Biochemist: A lone tyrosine sits among the charged, polar and aliphatic side chains of a helical site on the flagellar protein FlgN from Priestia. That site is the target for our nanobody.

The target sequence is: MKEIVEAIQSLSSVYEVLAKNTNLIFNALKTKDYKTKDSLEEQLQELYALKERAEIYLIHLVKEKANSLNLDDRRIEAILDIYPNGEEKMLVQYELEKMLSKIQQFQFYLKRNIEFAKSFIEVKGKELEFMFEAVQREQYQMNGPMLLNEDL

The starting nanobody is: QVQLVESGGGSVQAGGSLRLSCAASGKTSLIQGMGWFRQAPGKEREGVAALFTSDGTTYYADSVKGRFTVSLDNAKNTVYLQMNSLKPEDTALYYCAAAKLFVPSAGMREFVDYWGQGTQVTVSA

Here is the predicted structure of the unmutated complex.
Amino acid sequence: MKEIVEAIQSLSSVYEVLAKNTNLIFNALKTKDYKTKDSLEEQLQELYALKERAEIYLIHLVKEKANSLNLDDRRIEAILDIYPNGEEKMLVQYELEKMLSKIQQFQFYLKRNIEFAKSFIEVKGKELEFMFEAVQREQYQMNGPMLLNEDL
Amino acid sequence: QVQLVESGGGSVQAGGSLRLSCAASGKTSLIQGMGWFRQAPGKEREGVAALFTSDGTTYYADSVKGRFTVSLDNAKNTVYLQMNSLKPEDTALYYCAAAKLFVPSAGMREFVDYWGQGTQVTVSA
């Protein structure tokens, strides 16, 4: 169980960095610091690869433990159901709860960033409409009356 | 890309002390663990001491507990190994190591992503 505890701690730390990185991307977007945003997004790709590597290893350890206990159910919950009560079991449960909290924090920031991006796209659409109207108005003043396209 | 540079190795008499340093540079923000391995001639490389970079939790080989202390200066991205009460058995090439995923109880040379070039420690009787 010691290796499983450490693998949970390792994956939990990746989620913590994912959450921090995602929050920093939001701040970079708000301040229009696109150089910082691009750098953080490159790091995000590495973080997702690291998360996958950590998950695969944890799944491997859980499968090995389930096999050693003759369990068909390869979930960590199944191992905990039959594992003797004590410090080892309590520590695994504690670390799983901590990791869940880190995942929830990451998911919160990710959802916020997605909602911000949707709002930004809507605002840019309206800005493009405004600029398009200004260009048409400028052409009208330069060239005299023009027929406007009403199909918008 | 992380580069690790060790320093502080040398020769000392048994009972003496040495302090090793390892400066990390490059993309260090993804490193979960830093620490030290050693390799005596004809032996496998073995873990000596390591820590989680996030909270400083430390891990030691049984052979060095109470004599060696690993520490991290986050501002300098530098990990230290204070080696006290040195024995001839501590003679080895000492390597700084960094891992993106850190599972210390797994004996995980295979999880080390970056190695230093090594610094020689020689303890004479």
């Amino acid at each position: 169980m010691k290796e499983i505890v450490e693998a949970i701690q390792s994956l939990s730390s990746v989620y913590e960095v994912l959450a921090k990185n995602t929050n920093l991307i939001f701040n970079a977007l708000k301040t229009k610091d696109y150089k910082t945003k691009d750098s953080l997004e490159e790091q995000l790709q590495e973080l997702y690869a690291l998360k996958e590597r950590a998950e695969i290893y944890l799944i491997h350890l859980v499968k090995e433990k389930a096999n050693s206990l003759n369990l068909d159910d390869r979930r960590i919950e199944a191992i905990l159901d039959i594992y003797p009560n004590g410090e080892e079991k309590m520590l695994v449960q504690y670390e799983l709860e901590k990791m869940l909290s880190k995942i929830q924090q990451f998911q919160f920031y990710l959802k916020r960033n997605i909602e911000f991006a949707k709002s930004f796209i809507e605002v840019k659409g309206k800005e493009l409409e405004f600029m398009f109207e200004a260009v048409q108005r400028e052409q009208y003043q330069m060239n005299g009356p023009m027929l406007l396209n009403e199909d918008l | 890309q992380v580069q690790l540079v060790e320093s502080g190795g040398g020769s000392v008499q048994a009972g003496g002390s040495l302090r090793l340093s390892c400066a990390a540079s490059g993309k260090t923000s993804l490193i979960q663990g830093m620490g030290w391995f050693r390799q005596a001639p004809g032996k496998e490389r073995e873990g000596v001491a390591a820590l989680f970079t996030s909270d400083g939790t430390t891990y030691y080989a049984d052979s060095v507990k109470g004599r060696f202390t690993v520490s991290l200066d986050n501002a300098k991205n530098t990990v230290y190994l204070q080696m006290n009460s040195l024995k001839p058995e501590d003679t080895a090439l000492y390597y700084c190591a960094a891992a993106k995923l850190f599972v210390p109880s797994a004996g995980m040379r295979e999880f080390v992503d970056y190695w230093g070039q090594g610094t020689q420690v020689t303890v004479s009787a």

What kind of evidence do we have?

Structural biologist: Every structure and outcome here is computed, and nothing rests on a binding measurement. Each mutant is compared with the parent sequence, meaning the best design so far. Numbering runs sequentially along each chain and follows no antibody convention.

Biochemist: We begin with D113Y in the binder's CDR3. What does the aspartate do?

Structural biologist: It forms a salt bridge with target R53. The mutant is strongly disfavored by the calculation, which finds no reliable placement for it. Tyrosine removes the negative charge and adds bulk, so the lost pairing with arginine is a likely cause. D113 stays.

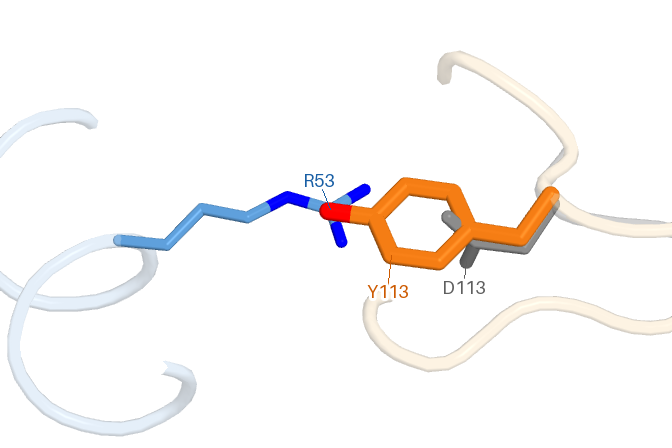
D113Y is overlaid on the parent's pose beside target R53, with the old side chain gray, the new one orange and target residues blue. Dashes in these pictures mark polar contacts in a single prediction; a bond that most other predictions lack is treated as absent in the text.

Biochemist: What about F102V with P104D, both in CDR3?

Structural biologist: F102 grazes target E6 and S10, and P104 rests against E6. The pair is heavily disfavored, and no dependable complex emerges. Aspartate might repel E6, and losing the proline or the aromatic ring could change the loop's shape, but the effects cannot be separated.

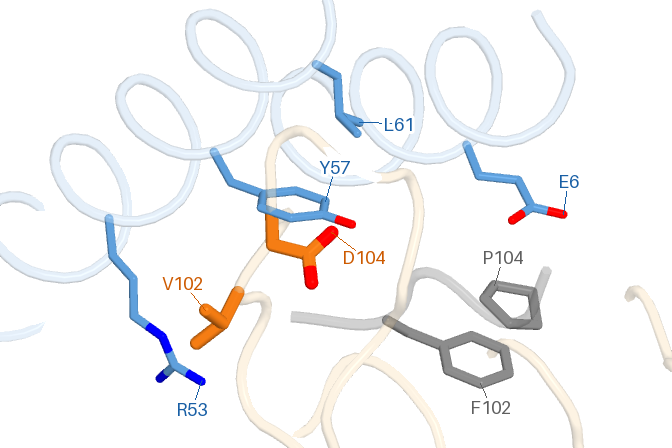
P104D and F102V are overlaid on the parent's pose with target E6, R53, Y57 and L61.

Biochemist: And T53I in CDR2 together with S105L in CDR3?

Structural biologist: Binder T53 has no consistent target contact. S105 lies against target K2 and hydrogen-bonds to E6 through both backbone and side chain. The calculation strongly disfavors this mutant and cannot place it with confidence. Leucine has no hydroxyl to offer the glutamate, which makes S105L the likelier culprit.

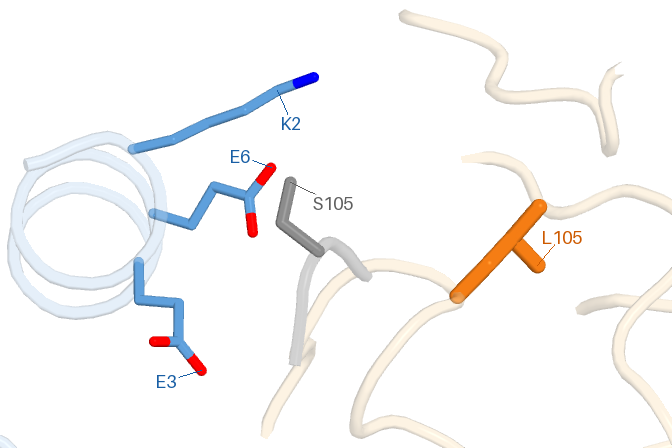
S105L is superimposed on the parent's pose near target K2, E3 and E6.

Biochemist: In CDR3, V103 touches that target tyrosine, Y57. How does V103L fare?

Structural biologist: It is favored by the calculation and joins the parent sequence. Leucine keeps Y57 and also reaches target A7, although binder S105 loses its contact with K2. The longer nonpolar side chain probably fills the space between the alanine and the ring better.

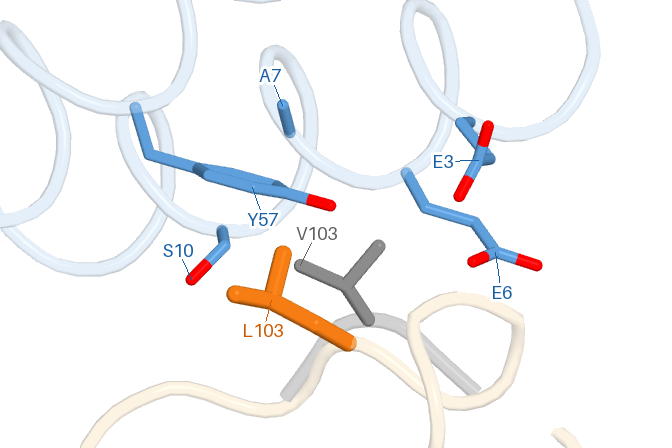
V103L is shown with target E3, E6, A7, S10 and Y57.

Biochemist: Next are F102L and A106V, again in CDR3.

Structural biologist: F102 only brushes target E6 and S10, while A106 sits against Y57. This mutant is disfavored by a wide margin, leaving no trustworthy arrangement to inspect. Branched valine may crowd Y57, or the phenylalanine may support the loop in a way leucine cannot.

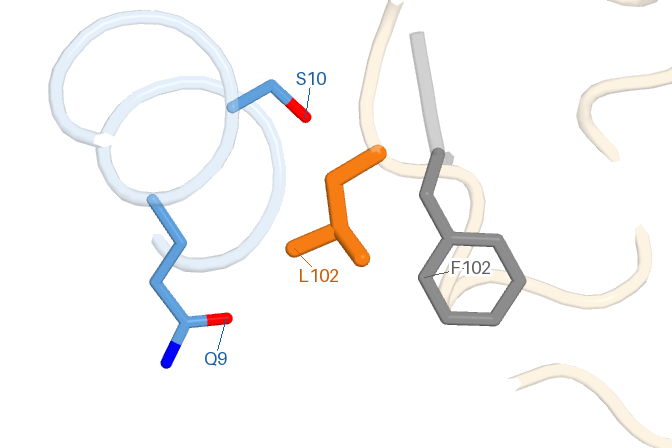
F102L is shown near target Q9 and S10.

Biochemist: The CDR3 residue F111 also leans on target Y57. What happens with F111M?

Structural biologist: The calculation disfavors it. Methionine gives up Y57 and only skims target R53, while binder F52 loses its contact with target S13. The cost may come from the local loss or from a wider shift in how the nanobody sits.

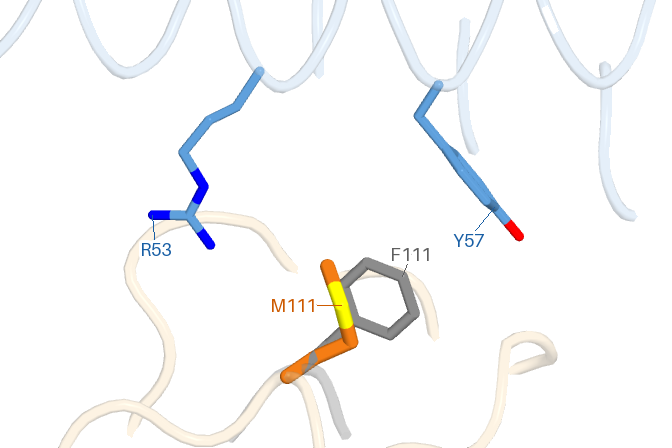
F111M is shown with target R53 and Y57.

Biochemist: Now T53I returns, this time with A106S.

Structural biologist: Binder T53 still lacks a steady partner, and A106 contacts target Y57. The pair is favored, so both edits enter the parent sequence. I53 makes no lasting target contact either, S106 lightly touches E3 and Y57, and binder S105 regains K2. A small polar residue may suit this edge of the site, but the contacts do not really explain the gain or assign it to either edit.

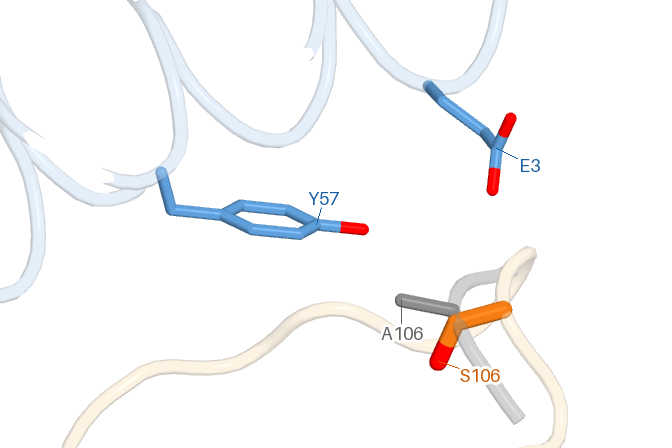
A106S is shown beside target E3 and Y57.

Biochemist: What does K100L do in CDR3, where the lysine lies against target L50?

Structural biologist: The calculation is essentially indifferent, and K100 is retained. Leucine makes the same contact with L50. That suggests the hydrocarbon portion of lysine already provides the packing, with little net benefit from its charge.

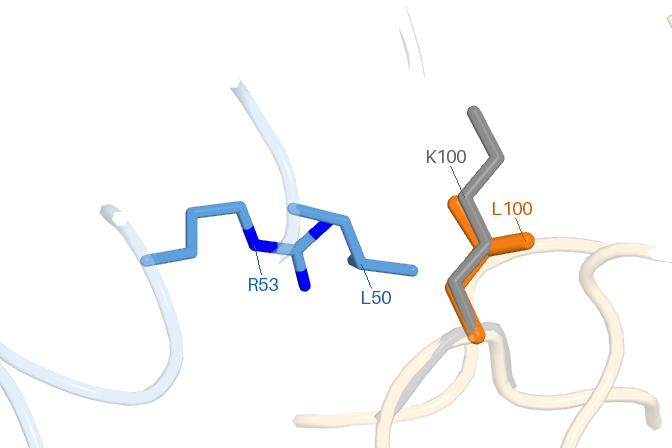
K100L is shown with target L50 and R53.

Biochemist: And the reversal L103V, where leucine now spans target A7 and Y57?

Structural biologist: It is disfavored, so leucine remains. Valine holds on to Y57 but falls short of A7. This mirrors the forward edit and supports the inference that reach matters at this position.

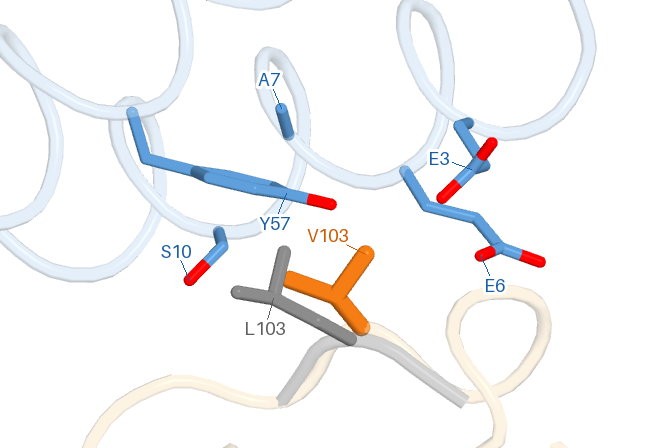
L103V is shown among target E3, E6, A7, S10 and Y57.

Biochemist: How about L101I with F111W, both in CDR3?

Structural biologist: L101 nestles against target L50, R53 and A54, and F111 against Y57. The calculation disfavors the combination. Isoleucine keeps L50 and R53 but loses A54, while tryptophan touches both R53 and Y57. Elsewhere, binder F52 gains Q9 and S106 settles onto Y57, but S105 leaves K2. The added contacts evidently do not compensate. Isoleucine's branching may fit less well, though tryptophan's bulk could also be responsible.

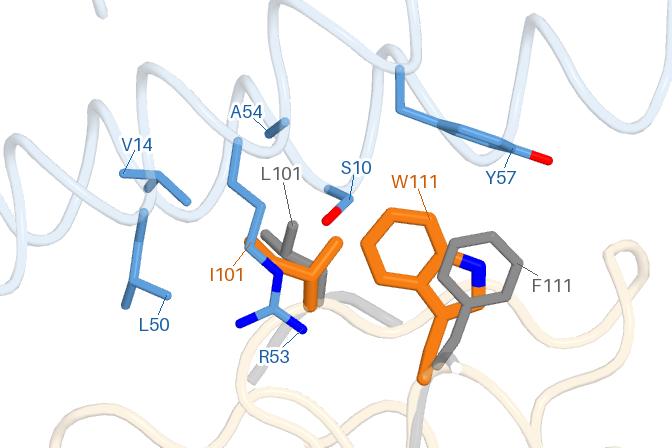
L101I and F111W are shown with target residues including L50, R53, A54 and Y57.

Biochemist: Over in CDR1, what comes of S29F?

Structural biologist: S29 hydrogen-bonds to target Q43 in the starting design, but hardly touches it in the current parent sequence. The edit is favored by the calculation and carried forward. Phenylalanine lies across target Q43, E46 and L47, and binder K27 adds packing against E46. Covering that helical surface seems to outweigh the costs: binder L30 loses L47, S105 loses K2, and K100 comes close to the similarly charged target R53.

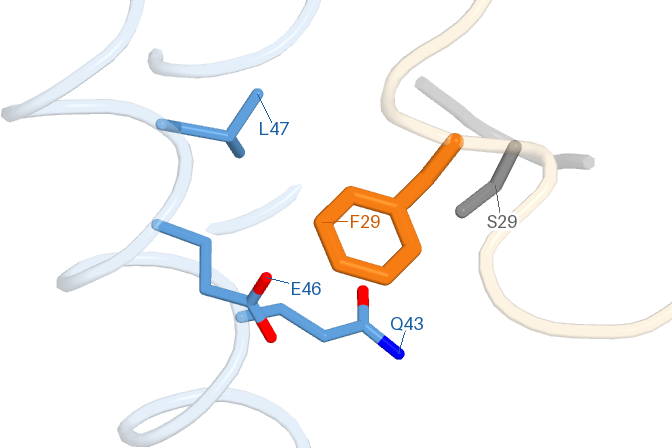
S29F is shown with target Q43, E46 and L47.

Biochemist: Binder S105 still hydrogen-bonds to target E6 through its backbone and side chain. What about S105P?

Structural biologist: It is sharply disfavored, with no convincing bound structure. Proline has neither a hydroxyl nor a backbone NH to donate to the glutamate, and it restricts the loop's shape. Along with the mutant containing S105L, this suggests that serine's hydrogen bonds help anchor CDR3.

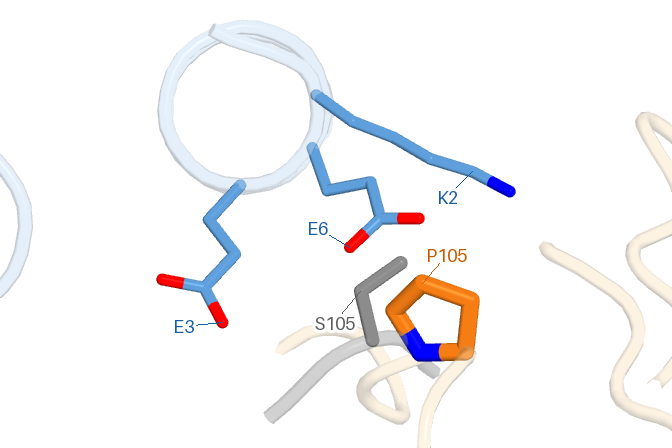
S105P is shown near target K2, E3 and E6.

Biochemist: Next, F102L is paired with D113K.

Structural biologist: F102 has its glancing contacts with target E6 and S10, and D113 its salt bridge to R53. The calculation heavily disfavors the pair and yields no reliable complex. Lysine would put a positive charge beside the arginine, a plausible cause. However, every mutant that replaces F102 has fared this badly, always alongside another edit, so either change could contribute.

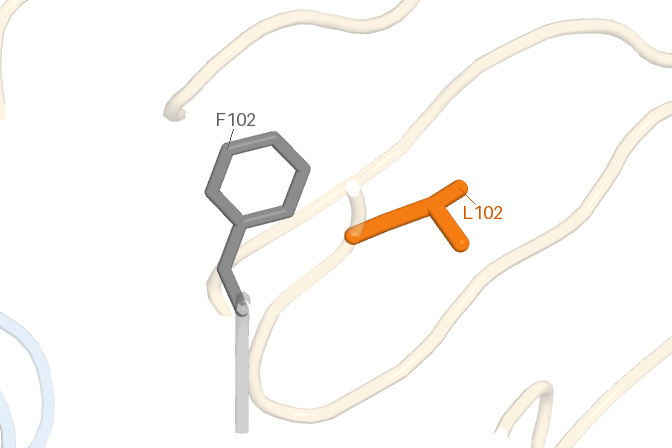
F102L is overlaid on the parent's pose, with no target residue near enough to be drawn.

Biochemist: What if L103, between target A7 and Y57, takes the edit L103F?

Structural biologist: The result is about level with the parent sequence, which keeps leucine. Phenylalanine retains A7 and Y57 and adds target S10, while binder S105 recovers K2. Once a side chain reaches both A7 and Y57, more bulk appears to bring little.

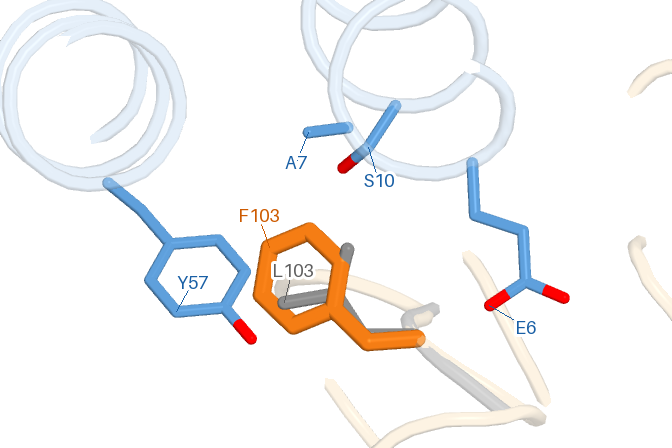
L103F is shown with target E6, A7, S10 and Y57.

Biochemist: And S54N in CDR2 with F111G in CDR3?

Structural biologist: Binder S54 hydrogen-bonds to target E16, and F111 rests on Y57. The mutant is neither favored nor disfavored to any clear degree, and is not adopted. Asparagine keeps the bond to E16, glycine makes no steady contact, and binder S106 loses a hydrogen bond that it makes to Y57 in the parent sequence. Given the F111M result, the contacts do not explain this tolerance. N54 may offset a loss, or the ring may be dispensable in this background.

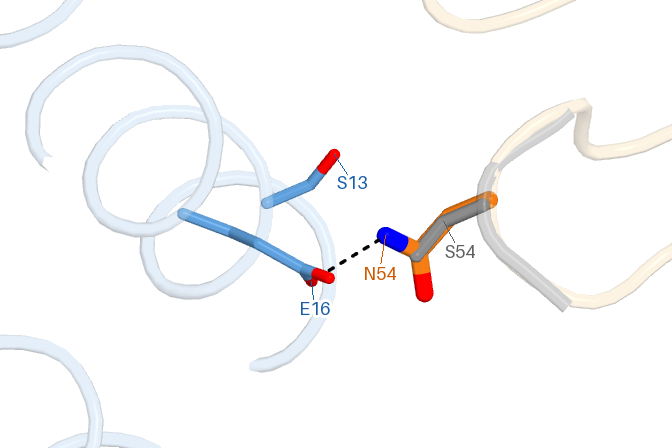
S54N is shown beside target S13 and E16.

Biochemist: How do P104K and D113E fare together?

Structural biologist: P104 sits against target E6, and D113 pairs with R53. This mutant is disfavored by the calculation. Yet glutamate preserves the salt bridge, and lysine touches E6 and adds a backbone hydrogen bond to it. Binder S105 gains K2, while S106 loses its bond to Y57. The contacts give no clear explanation; proline's rigidity or aspartate's shorter reach may hold the loop in a better shape.

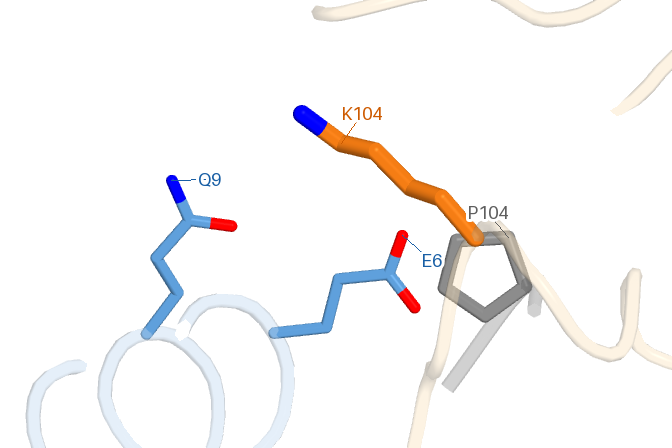
P104K is shown with target E6 and Q9.

Biochemist: What about Q32G in CDR1 with F52M in CDR2?

Structural biologist: Q32 presses against target S10 and hydrogen-bonds to both its backbone and side chain. F52 covers target Q9 and S13. The calculation disfavors the pair. Glycine has no steady partner, and methionine only grazes Q9. In CDR3, F102 gains a backbone hydrogen bond to S10, L103 reaches E6 and S105 reaches K2. These apparently cannot replace the lost contacts in the middle of the site, though each edit's share is unknown.

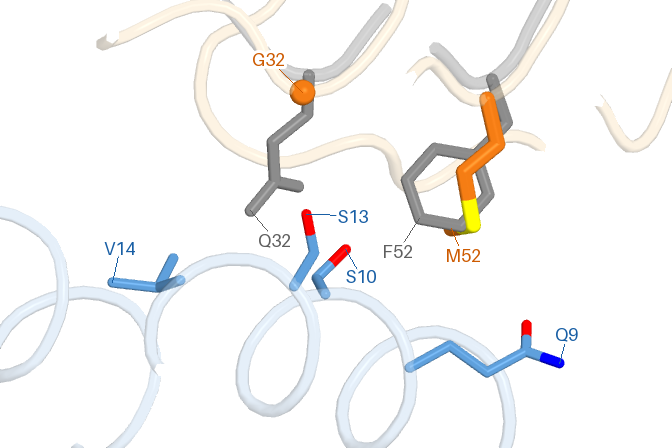
Q32G and F52M are shown with target Q9, S10, S13 and V14.

Biochemist: Now take F29Y together with S54N.

Structural biologist: F29 spans target Q43, E46 and L47, and S54 bonds to E16. The pair is favored by the calculation, and both edits are kept. Tyrosine stays against Q43 and L47 and hydrogen-bonds to E46. Asparagine keeps E16 and adds contact with target S13. In CDR3, L103 gains packing against E6, S105 against K2 and S106 against Y57. A ring bearing a hydroxyl plausibly suits a patch with leucine beside glutamate, but neither edit is tested alone.

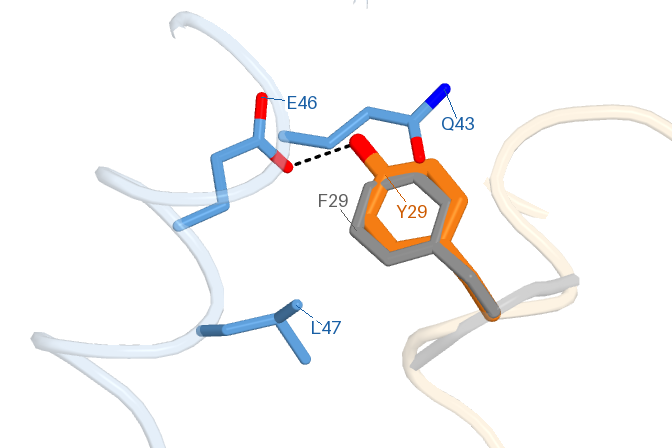
F29Y is shown with target Q43, E46 and L47.

Biochemist: Which design comes out best overall?

Structural biologist: That last mutant, which carries S29Y, T53I, S54N, V103L and A106S relative to the start. It is strongly favored over the starting nanobody, and its interface is predicted with confidence.

Its sequence is: QVQLVESGGGSVQAGGSLRLSCAASGKTYLIQGMGWFRQAPGKEREGVAALFINDGTTYYADSVKGRFTVSLDNAKNTVYLQMNSLKPEDTALYYCAAAKLFLPSSGMREFVDYWGQGTQVTVSA

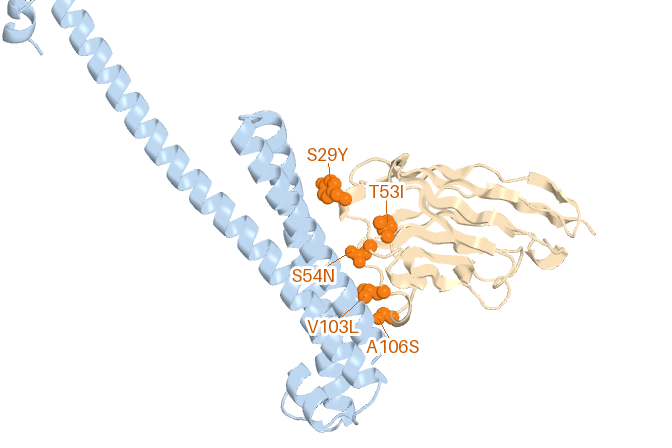
The whole final complex is shown with the target pale blue, the binder pale orange and the side chains that differ from the start as orange spheres.

Biochemist: So what does this target want from a binder?

Structural biologist: The predictions favor a CDR3 that combines polar anchors with nonpolar packing. The anchors are aspartate at 113, facing target R53, and serine at 105, bonding to target E6. For packing, they favor leucine at 101 against L50, R53 and A54, and a side chain at 103 long enough to touch both A7 and Y57, either leucine or phenylalanine. Binder S106 and F111 also meet Y57, although the evidence on F111 is mixed. Position 100 accepts lysine or leucine.

In the other loops, the predictions favor an aromatic ring at 29 over target Q43, E46 and L47. The best design also keeps binder K27 paired with E46, Q32 bonded to S10, F52 against S13, and a small hydrogen-bonding residue at 54 for E16.

They argue against removing the negative charge at 113 or the hydrogen-bond donors at 105, shortening 103 to valine, and stripping Q32 and F52 together. Binder F102 and P104 look best left alone, though they are only ever changed alongside other edits.